# Substitutions in a minibinder against a Herbaspirillum invasion protein

Target, an invasion protein from Herbaspirillum: MYRPYKALILGATLASTLCAAPAGAANLCFEQAGARYGVSPLILQAIAQQESGMNPRALNRNRNGTRDIGIMQINSSWLGFLARYRISESDLLDACTNIHVGAWILGSNFQRMGVSWEALGAYNAVSPEKRARYATQVIARLRHLLREAR

Starting binder: MKKFSKFRYIFSLEFMKELLEEYKKSTDSEEKKIFLEVFLLLLQEFFKQNNASEEEKRKIIKEFIRKLNQ

A model of the two together, with the target as the first chain:
């Protein structure tokens, strides 16, 4: 059961802790966000690799005027909602904040749609064909991460 | 055999079943290699994190082999 208000407050609290995160701290944020929202940290890392190449400063403009922001490519349409939790567009350039929001979105998909291929694909796409394609791309990234973790 | 619910945020048997179904459905040999390798790596990690006995491993592997042959 997700409640964006409660989950994002907890995520934002963790993301707002004092120290500037060094590069290794992003891995800890994946583990923390994964535990918090009930999703695999390795799948989150695979999504971050697929979406931005692990770049916390990635910014892409969409044809509809929205932007995809940060390491997990959070769509700017979320900013109105995120403002209630004091998360601004500039906050989404912080890797840990961005990872927590992405994990919340993915966890919400799993809760709504079950732990499924379709729910994974829904992170990026609406149509079933595009969802399946995206999920396959993420799994290919996951293979790479699993080989390295050995 | 104890419940594996603590494994939820890393990987679950449910997701491994989904991956196996995608393996069976795929007609692309490179996709199938990817899905199978990821499945095997996740299964290995699942056994390690749950300290699965050899008997538990055999039961779970037998069930997945059965699903592959359906």
């Amino acid at each position: 059961m997700y409640r964006p208000y409660k989950a994002l407050i907890l995520g934002a609290t963790l993301a707002s802790t004092l120290c500037a995160a060094p590069a290794g701290a992003a891995n800890l944020c994946f583990e923390q966000a994964g535990a918090r929202y009930g999703v695999s940290p390795l799948i989150l890392q695979a999504i971050a690799q697929q979406e931005s190449g692990m770049n916390p400063r990635a910014l892409n403009r969409n044809r509809n005027g929205t932007r995809d922001i940060g390491i997990m490519q959070i769509n700017s349409s979320w900013l109105g909602f995120l403002a209630r939790y004091r998360i601004s567009e500039s906050d989404l350039l912080d890797a840990c904040t961005n990872i927590h929001v992405g994990a919340w979105i993915l966890g919400s998909n799993f809760q709504r749609m079950g732990v499924s291929w379709e729910a994974l694909g829904a992170y990026n796409a609406v149509s079933p064909e595009k969802r399946a394609r995206y999920a396959t791309q993420v799994i290919a990234r996951l293979r790479h991460l699993l080989r390295e973790a050995r | 055999m104890k419940k594996f619910s603590k494994f939820r945020y890393i990987f679950s048997l449910e997701f491994m079943k989904e991956l196996l179904e995608e393996y069976k459905k795929s007609t692309d040999s490179e996709e199938k290699k990817i899905f199978l390798e990821v499945f095997l790596l996740l299964l290995q990690e699942f056994f390690k994190q749950n300290n699965a006995s050899e008997e538990e491993k055999r039961k779970i592997i037998k069930e997945f082999i059965r699903k592959l042959n359906q």

All structures and binding outcomes here came from computational prediction, and none was measured in the lab.

## Y9->A/E14->R/L42->Q

On the binder's first helix, Y9 had no steady contact and E14 grazed target V115. L42, on the second helix, lay against target L146. The variant came out far behind the starting design in the prediction, with no reliable docking. Putting polar glutamine against a leucine may have been costly, though the three substitutions could not be separated.

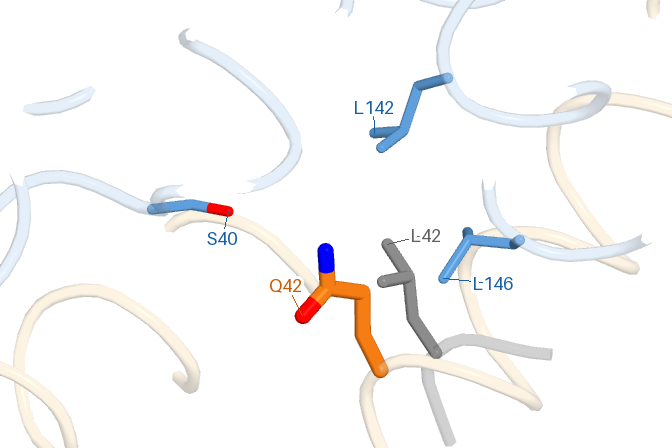
L42->Q near target L142 and L146, with the old side chain in gray, the new one in orange and target residues in blue. Only one of the repeated predictions is pictured each time, with dashes for its possible hydrogen bonds; the text follows the consensus of the predictions, so the two can differ.

## L19->V/E37->R/V38->Y

Binder L19 touched target W117, E37 formed salt bridges with target R143 and R147, and V38 sat among target I139, L142 and R143. These substitutions were predicted to be very harmful, and the binder's position became uncertain. Arginine probably turned attraction into repulsion, while tyrosine may have been too large for the valine's space.

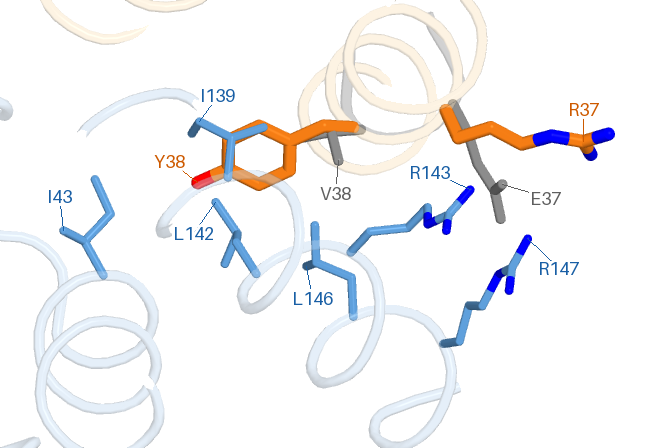
V38->Y and E37->R overlaid on the baseline pose, near target I139, L142, R143 and R147.

## S12->I

S12, on the binder's first helix, had no consistent partner. With isoleucine there, the design was expected to be a weaker binder. I12 reached target W117, but the pose shifted: binder F15 lost W117, and binder I34 lost target I139 and A140. The new hydrophobic contact apparently did not make up for those it displaced.

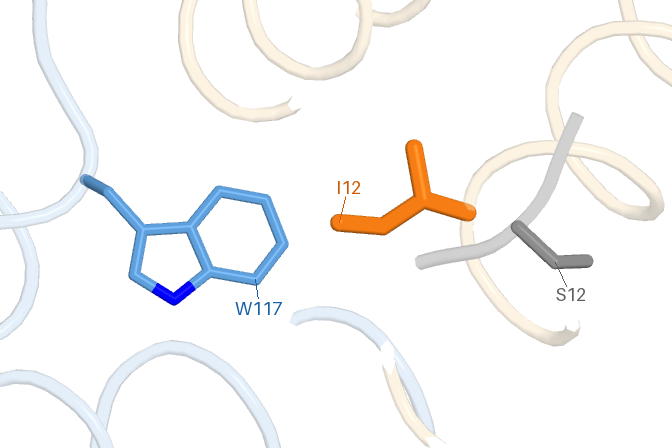
S12->I beside target W117, with the old binder overlaid on the new pose.

## F15->M/E22->K/F35->M/E37->I

Binder F15 contacted target I43, V115, W117, L120 and I139, while F35 met target W117, T136 and I139. Binder E22 rested on W117, and E37 paired with target R143 and R147. The variant fell far behind in the prediction and yielded no trustworthy complex. Flexible methionines may have filled the hydrophobic surface less well than rings, and isoleucine could not form salt bridges.

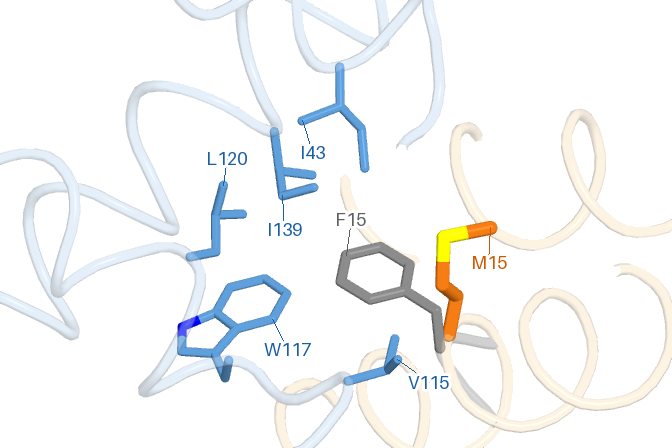
F15->M overlaid on the baseline pose, among target I43, V115, W117, L120 and I139.

## Y9->Q

Binder Y9 made no lasting contact with the target. Replacing it was predicted to be harmful. Q9 only brushed target G38, V39 and V115, and on the other helix binder V38 lost target L142. The contacts did not clearly explain this, though the tyrosine may have supported the binder's own fold.

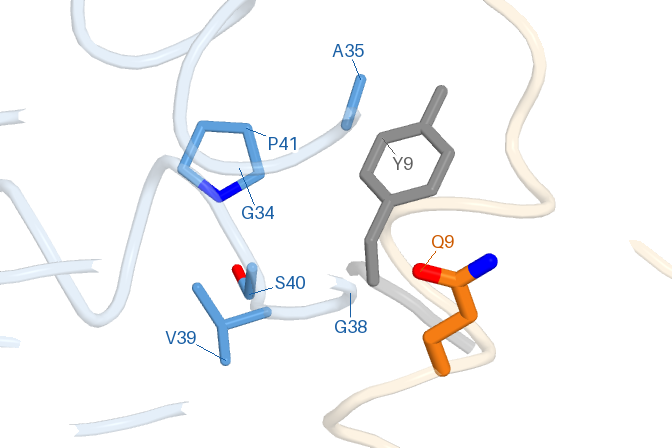
Y9->Q near target G38, V39 and S40.

## R8->N/F11->N/I34->L/E45->Y

Binder R8 and E45 had no steady partners. F11 touched target S40, I43 and L142, and I34 touched target I139, A140 and R143. This variant came out ahead in the prediction and became the baseline.

L34 kept the isoleucine's partners, and Y45 reached target L42 and L146, while neither asparagine engaged the target. The binder's own L42 gained target L142, although its F15 lost target W117 and its E31 loosened from target T136. Extending the second helix's hydrophobic face with tyrosine was a plausible source of the gain, but it was not tested alone.

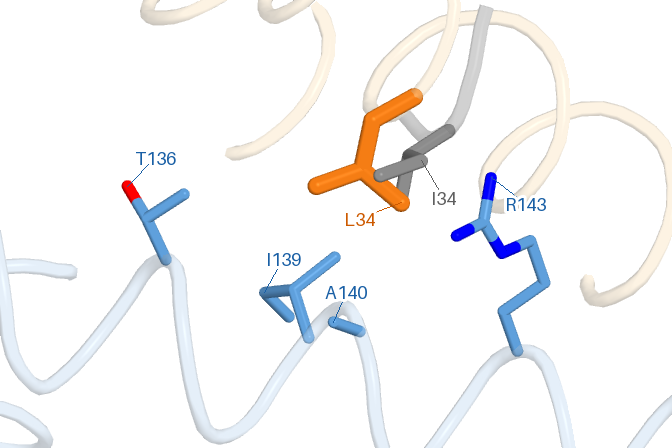
I34->L beside target T136, I139, A140 and R143.

## E18->R/L34->E/V38->Y/Q44->H

Binder E18 touched target S116, and Q44 skimmed target R150. L34 and V38 shared target I139 and R143, also meeting A140 and L142 respectively. The result was expected to be a much weaker binder and could not be placed with confidence. A charge at 34 and a bulky ring at 38 probably both suited this close hydrophobic fit poorly.

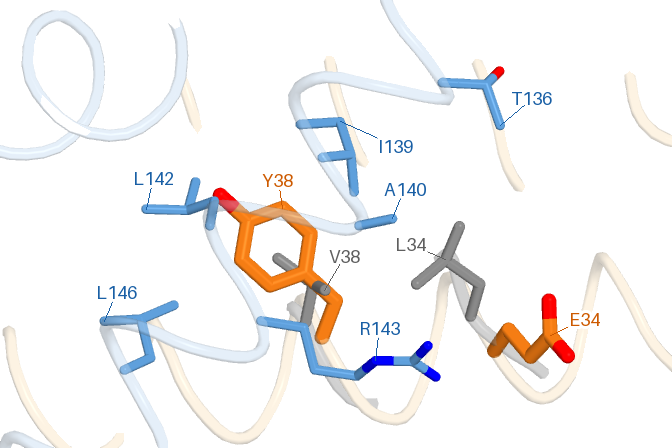
V38->Y and L34->E overlaid on the baseline pose, near target I139, A140, L142 and R143.

## F15->G/E37->G/L42->V

Binder F15 lay against target I43, L120 and I139, E37 bridged to target R143 and R147, and L42 covered target L142 and L146. The set was predicted to be severely harmful, leaving no dependable binding mode. Glycine removed a large hydrophobic side chain at one site and a charge at the other, and it probably destabilized both helices too.

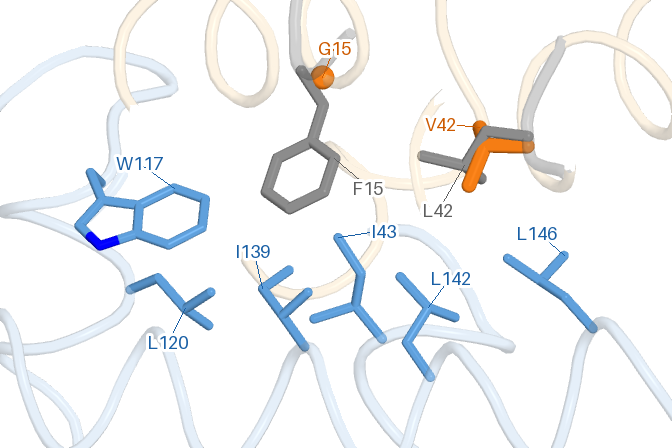
F15->G and L42->V overlaid on the baseline pose, near target I43, L120, I139, L142 and L146.

## E14->L/E22->Y/L41->Q

Binder E14 touched target V115, E22 touched target W117, and L41 lay along target L146 and R150. In the prediction, the variant came out behind. L14 and Y22 kept the same partners, while Q41 retained L146, lost R150 and hydrogen-bonded to the backbone of target R147.

The pose shifted, bringing binder N8, N11 and L19 against target G38, V115 and I139 respectively. These additions may not have offset the loss of leucine's nonpolar surface at 41.

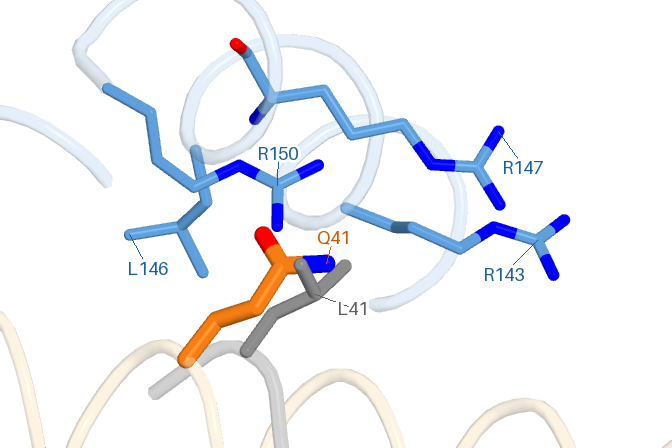
L41->Q among target R143, L146, R147 and R150.

## F4->K/N11->K/Q44->W

Neither F4, in a binder loop, nor N11 held a steady contact, and Q44 only just reached target R150. The substitutions were predicted to be harmless but brought no gain, so the baseline stayed. K4 remained unengaged. K11 touched target G38 and V115 and hydrogen-bonded to the G38 backbone, and W44 lay against target A149 and R150. Contacts at these edges may have been too exposed to add much.

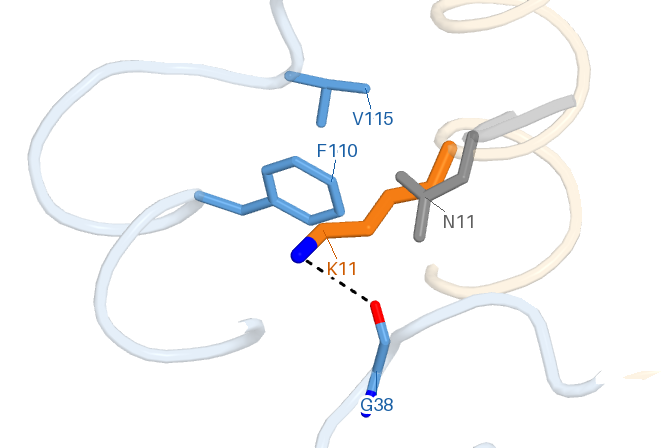
N11->K near target G38, F110 and V115.

## F7->P/N8->L/L42->A

Binder F7 rested on target A35 and G38, N8 had no regular partner, and L42 met target L142 and L146. This design was expected to be a far weaker binder, and its docking was unresolved. Proline could have disturbed the first helix, while alanine was probably too short to cover the target's leucines.

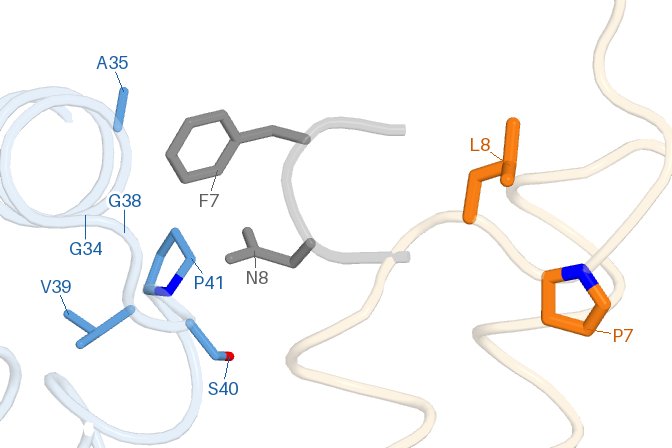
F7->P and N8->L overlaid on the baseline pose, near target A35, G38 and V39.

## E14->F/F15->R/E31->K

Binder E14 contacted target V115, F15 contacted target I43, L120 and I139, and E31 glanced off target T136. The prediction put this variant far behind, without a credible pose. The likeliest cause was arginine at 15, which would have placed a charge among hydrophobic side chains.

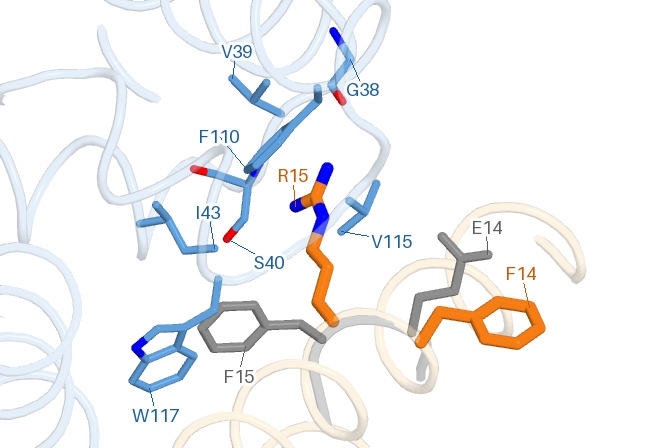
F15->R and E14->F overlaid on the baseline pose, near target I43, F110, V115 and W117.

## F7->Y/L34->W/L41->R

Binder F7 sat by target A35 and G38, L34 by target I139, A140 and R143, and L41 by target L146 and R150. Together the substitutions were predicted to be strongly harmful, and no reliable complex emerged. Tryptophan may have been too bulky at 34, and arginine at 41 would have faced an already positive stretch of the target.

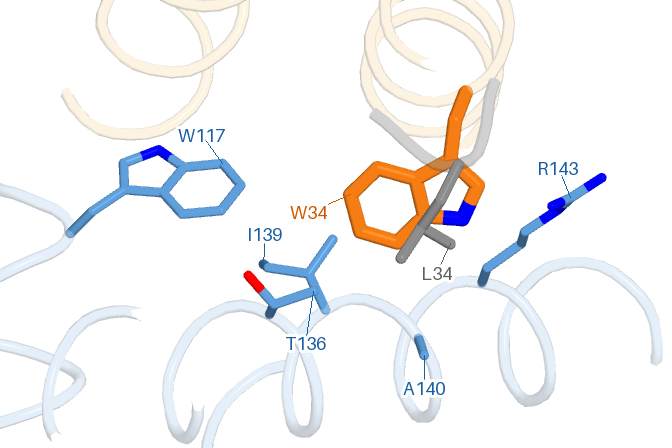
L34->W near target W117, T136, I139, A140 and R143.

## E18->M

E18, on the binder's first helix, touched only target S116. The methionine variant was expected to be a stronger binder and was carried forward as the baseline. M18 spanned target V115, S116 and W117, while binder F15 gained target L142 and binder L19 gained target I139. Here the gain belonged to a single substitution. A long, flexible, nonpolar side chain probably suited the valine and tryptophan better than a carboxylate did.

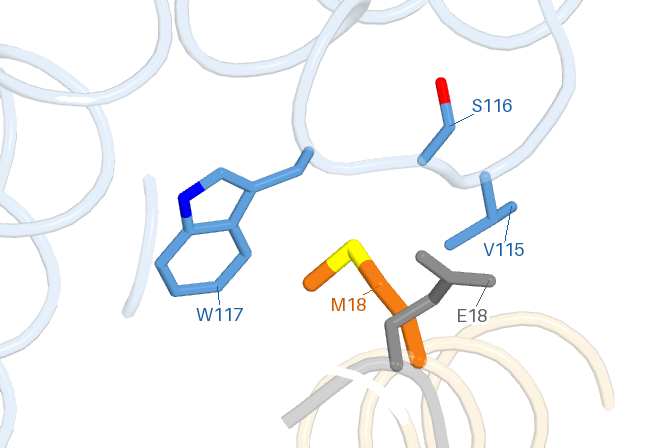
E18->M against target V115, S116 and W117.

## N11->E/L34->E/L41->V/L42->M

In the new baseline, binder N11 hydrogen-bonded to the backbone of target G38. Binder L34 met target I139, A140 and R143, while L41 and L42 shared target L146 and reached R150 and L142 respectively. The variant came out far behind in the prediction, its placement unsettled. Glutamate could not donate the hydrogen bond at 11, and replacing three leucines probably spoiled the second helix's fit.

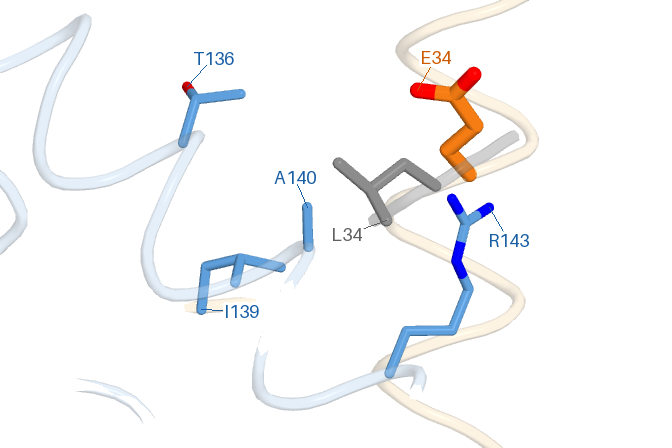
L34->E overlaid on the baseline pose, near target I139, A140 and R143.

## M18->I/F35->I/Q44->Y

Binder M18 stretched over target V115, S116 and W117, F35 met target W117, T136 and I139, and Q44 lightly touched target R150. These substitutions were predicted to be very harmful, with no convincing docking. Both isoleucines were hydrophobic, but their short, branched shape may have left W117 poorly covered.

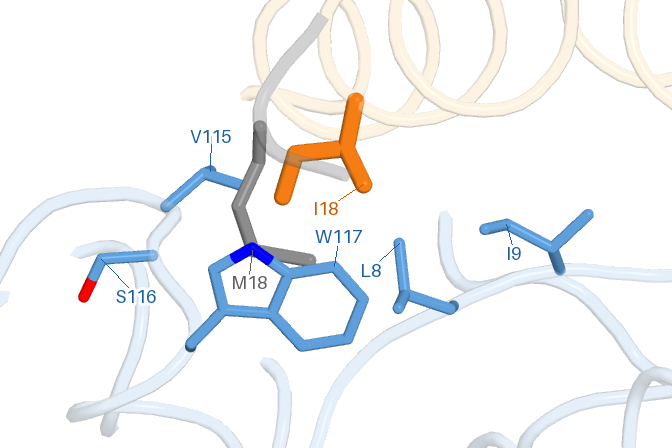
M18->I near target V115, S116 and W117.

## S12->I on the updated baseline

Binder S12 still had no steady partner. This time isoleucine was predicted to be harmless, roughly level with the baseline, and it was not kept. I12 made no lasting contact, and binder F15 lost target V115. The earlier penalty had come with a shifted pose, so it probably depended on the surrounding sequence.

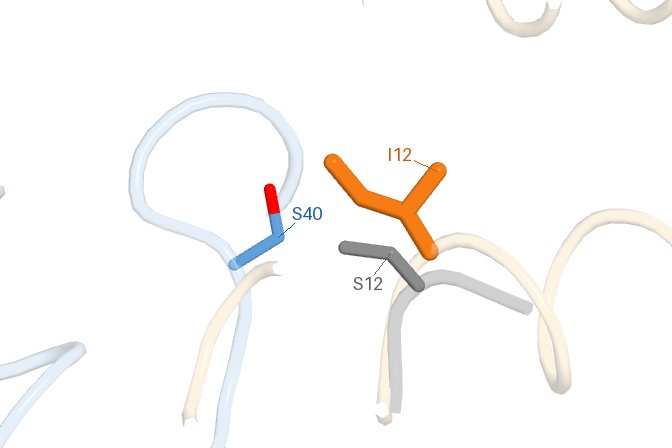
S12->I near target S40.

## E14->S/E31->Q/L34->D/V38->L

Binder E14 touched target V115, and E31 grazed target T136. L34 lay against target I139, A140 and R143, and V38 against target I139, L142 and R143. The outcome was expected to be a much weaker binder.

S14 and L38 kept their partners and Q31 had none, but D34 retained only a faint contact with R143. Binder L19 lost I139, and binder F35 lost both T136 and I139. The short, charged aspartate probably loosened the hydrophobic cluster around I139, in keeping with the variants that carried glutamate at 34.

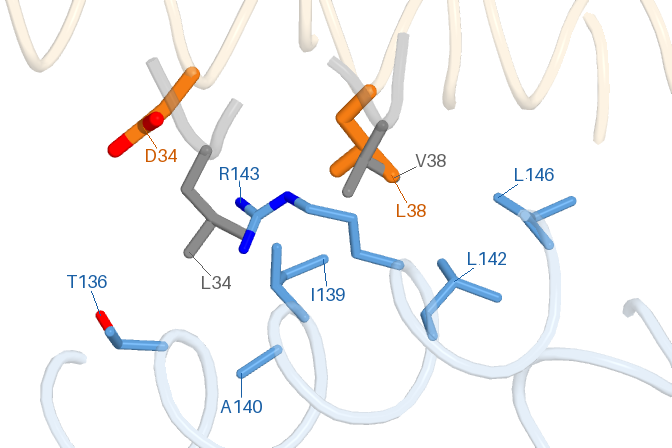
V38->L and L34->D near target I139, A140, L142 and R143.

## N11->F/E14->R/Q44->E

Binder N11 hydrogen-bonded to the backbone of target G38, E14 touched target V115, and Q44 made slight contact with target R150. The variant came out ahead in the prediction and became the baseline.

The restored F11 nestled among target V39, S40, I43, F110 and V115. R14 kept V115, and E44 formed a salt bridge with R150. The aromatic contacts and the charge pair were both plausible contributors. Since E14->R had also appeared in the first variant, its presence here suggested that it was not the main problem there.

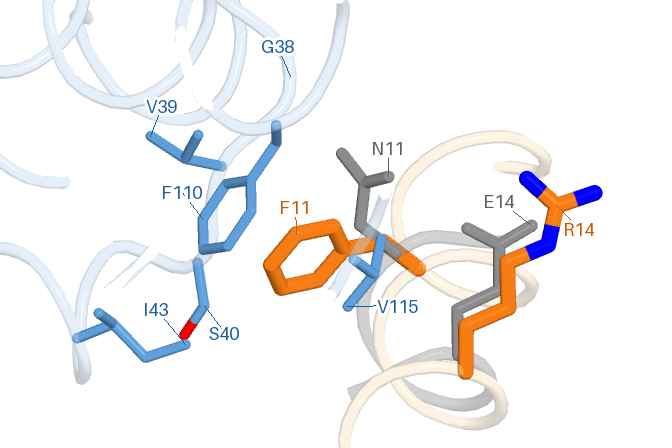
N11->F and E14->R near target V39, S40, I43, F110 and V115.

## The final design

The last baseline was the best overall: MKKFSKFNYIFSLRFMKMLLEEYKKSTDSEEKKLFLEVFLLLLEYFFKQNNASEEEKRKIIKEFIRKLNQ

It carried R8->N/E14->R/E18->M/I34->L/Q44->E/E45->Y and came out far ahead of the starting design in the prediction, with a confidently modelled interface.

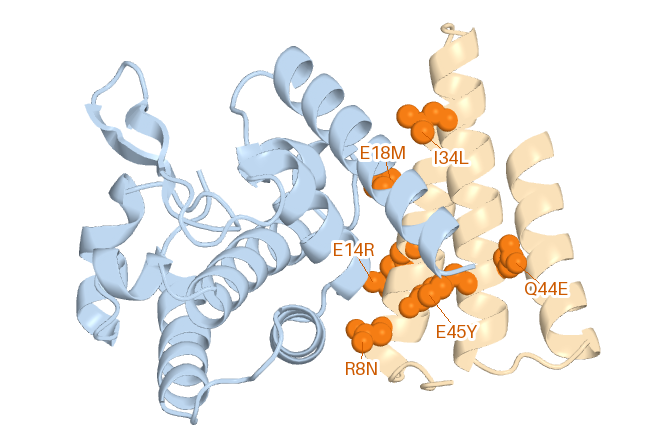
The final complex, with the target in pale blue, the binder in pale orange and the side chains that differ from the start as orange spheres.

## What this target wants from a binder

The predictions favored a broad hydrophobic face across both binder helices. On the first, F15 met target I43, V115, L120, I139 and L142, with F11 beside it reaching target F110. Binder M18, L19 and F35 surrounded target W117, and methionine at 18 was the only substitution predicted to help on its own.

On the second helix, the models favored aliphatic L34 and compact V38 against target I139, then L41, L42 and aromatic Y45 around target L146. Acidic residues suited the rim, where binder E37 paired with target R143 and R147, and binder E44 with target R150.

The predictions disfavored charges at binder positions 15 and 34, large rings at 34 and 38, loss of the phenylalanine at 15 or 35, shorter or polar side chains at 41 and 42, and removal of the acid at 37. Most of that evidence came from combined substitutions, so individual blame remained uncertain. Extra peripheral contacts did not reliably help, and the predictions favored keeping binder Y9 even though it had no steady contact with the target.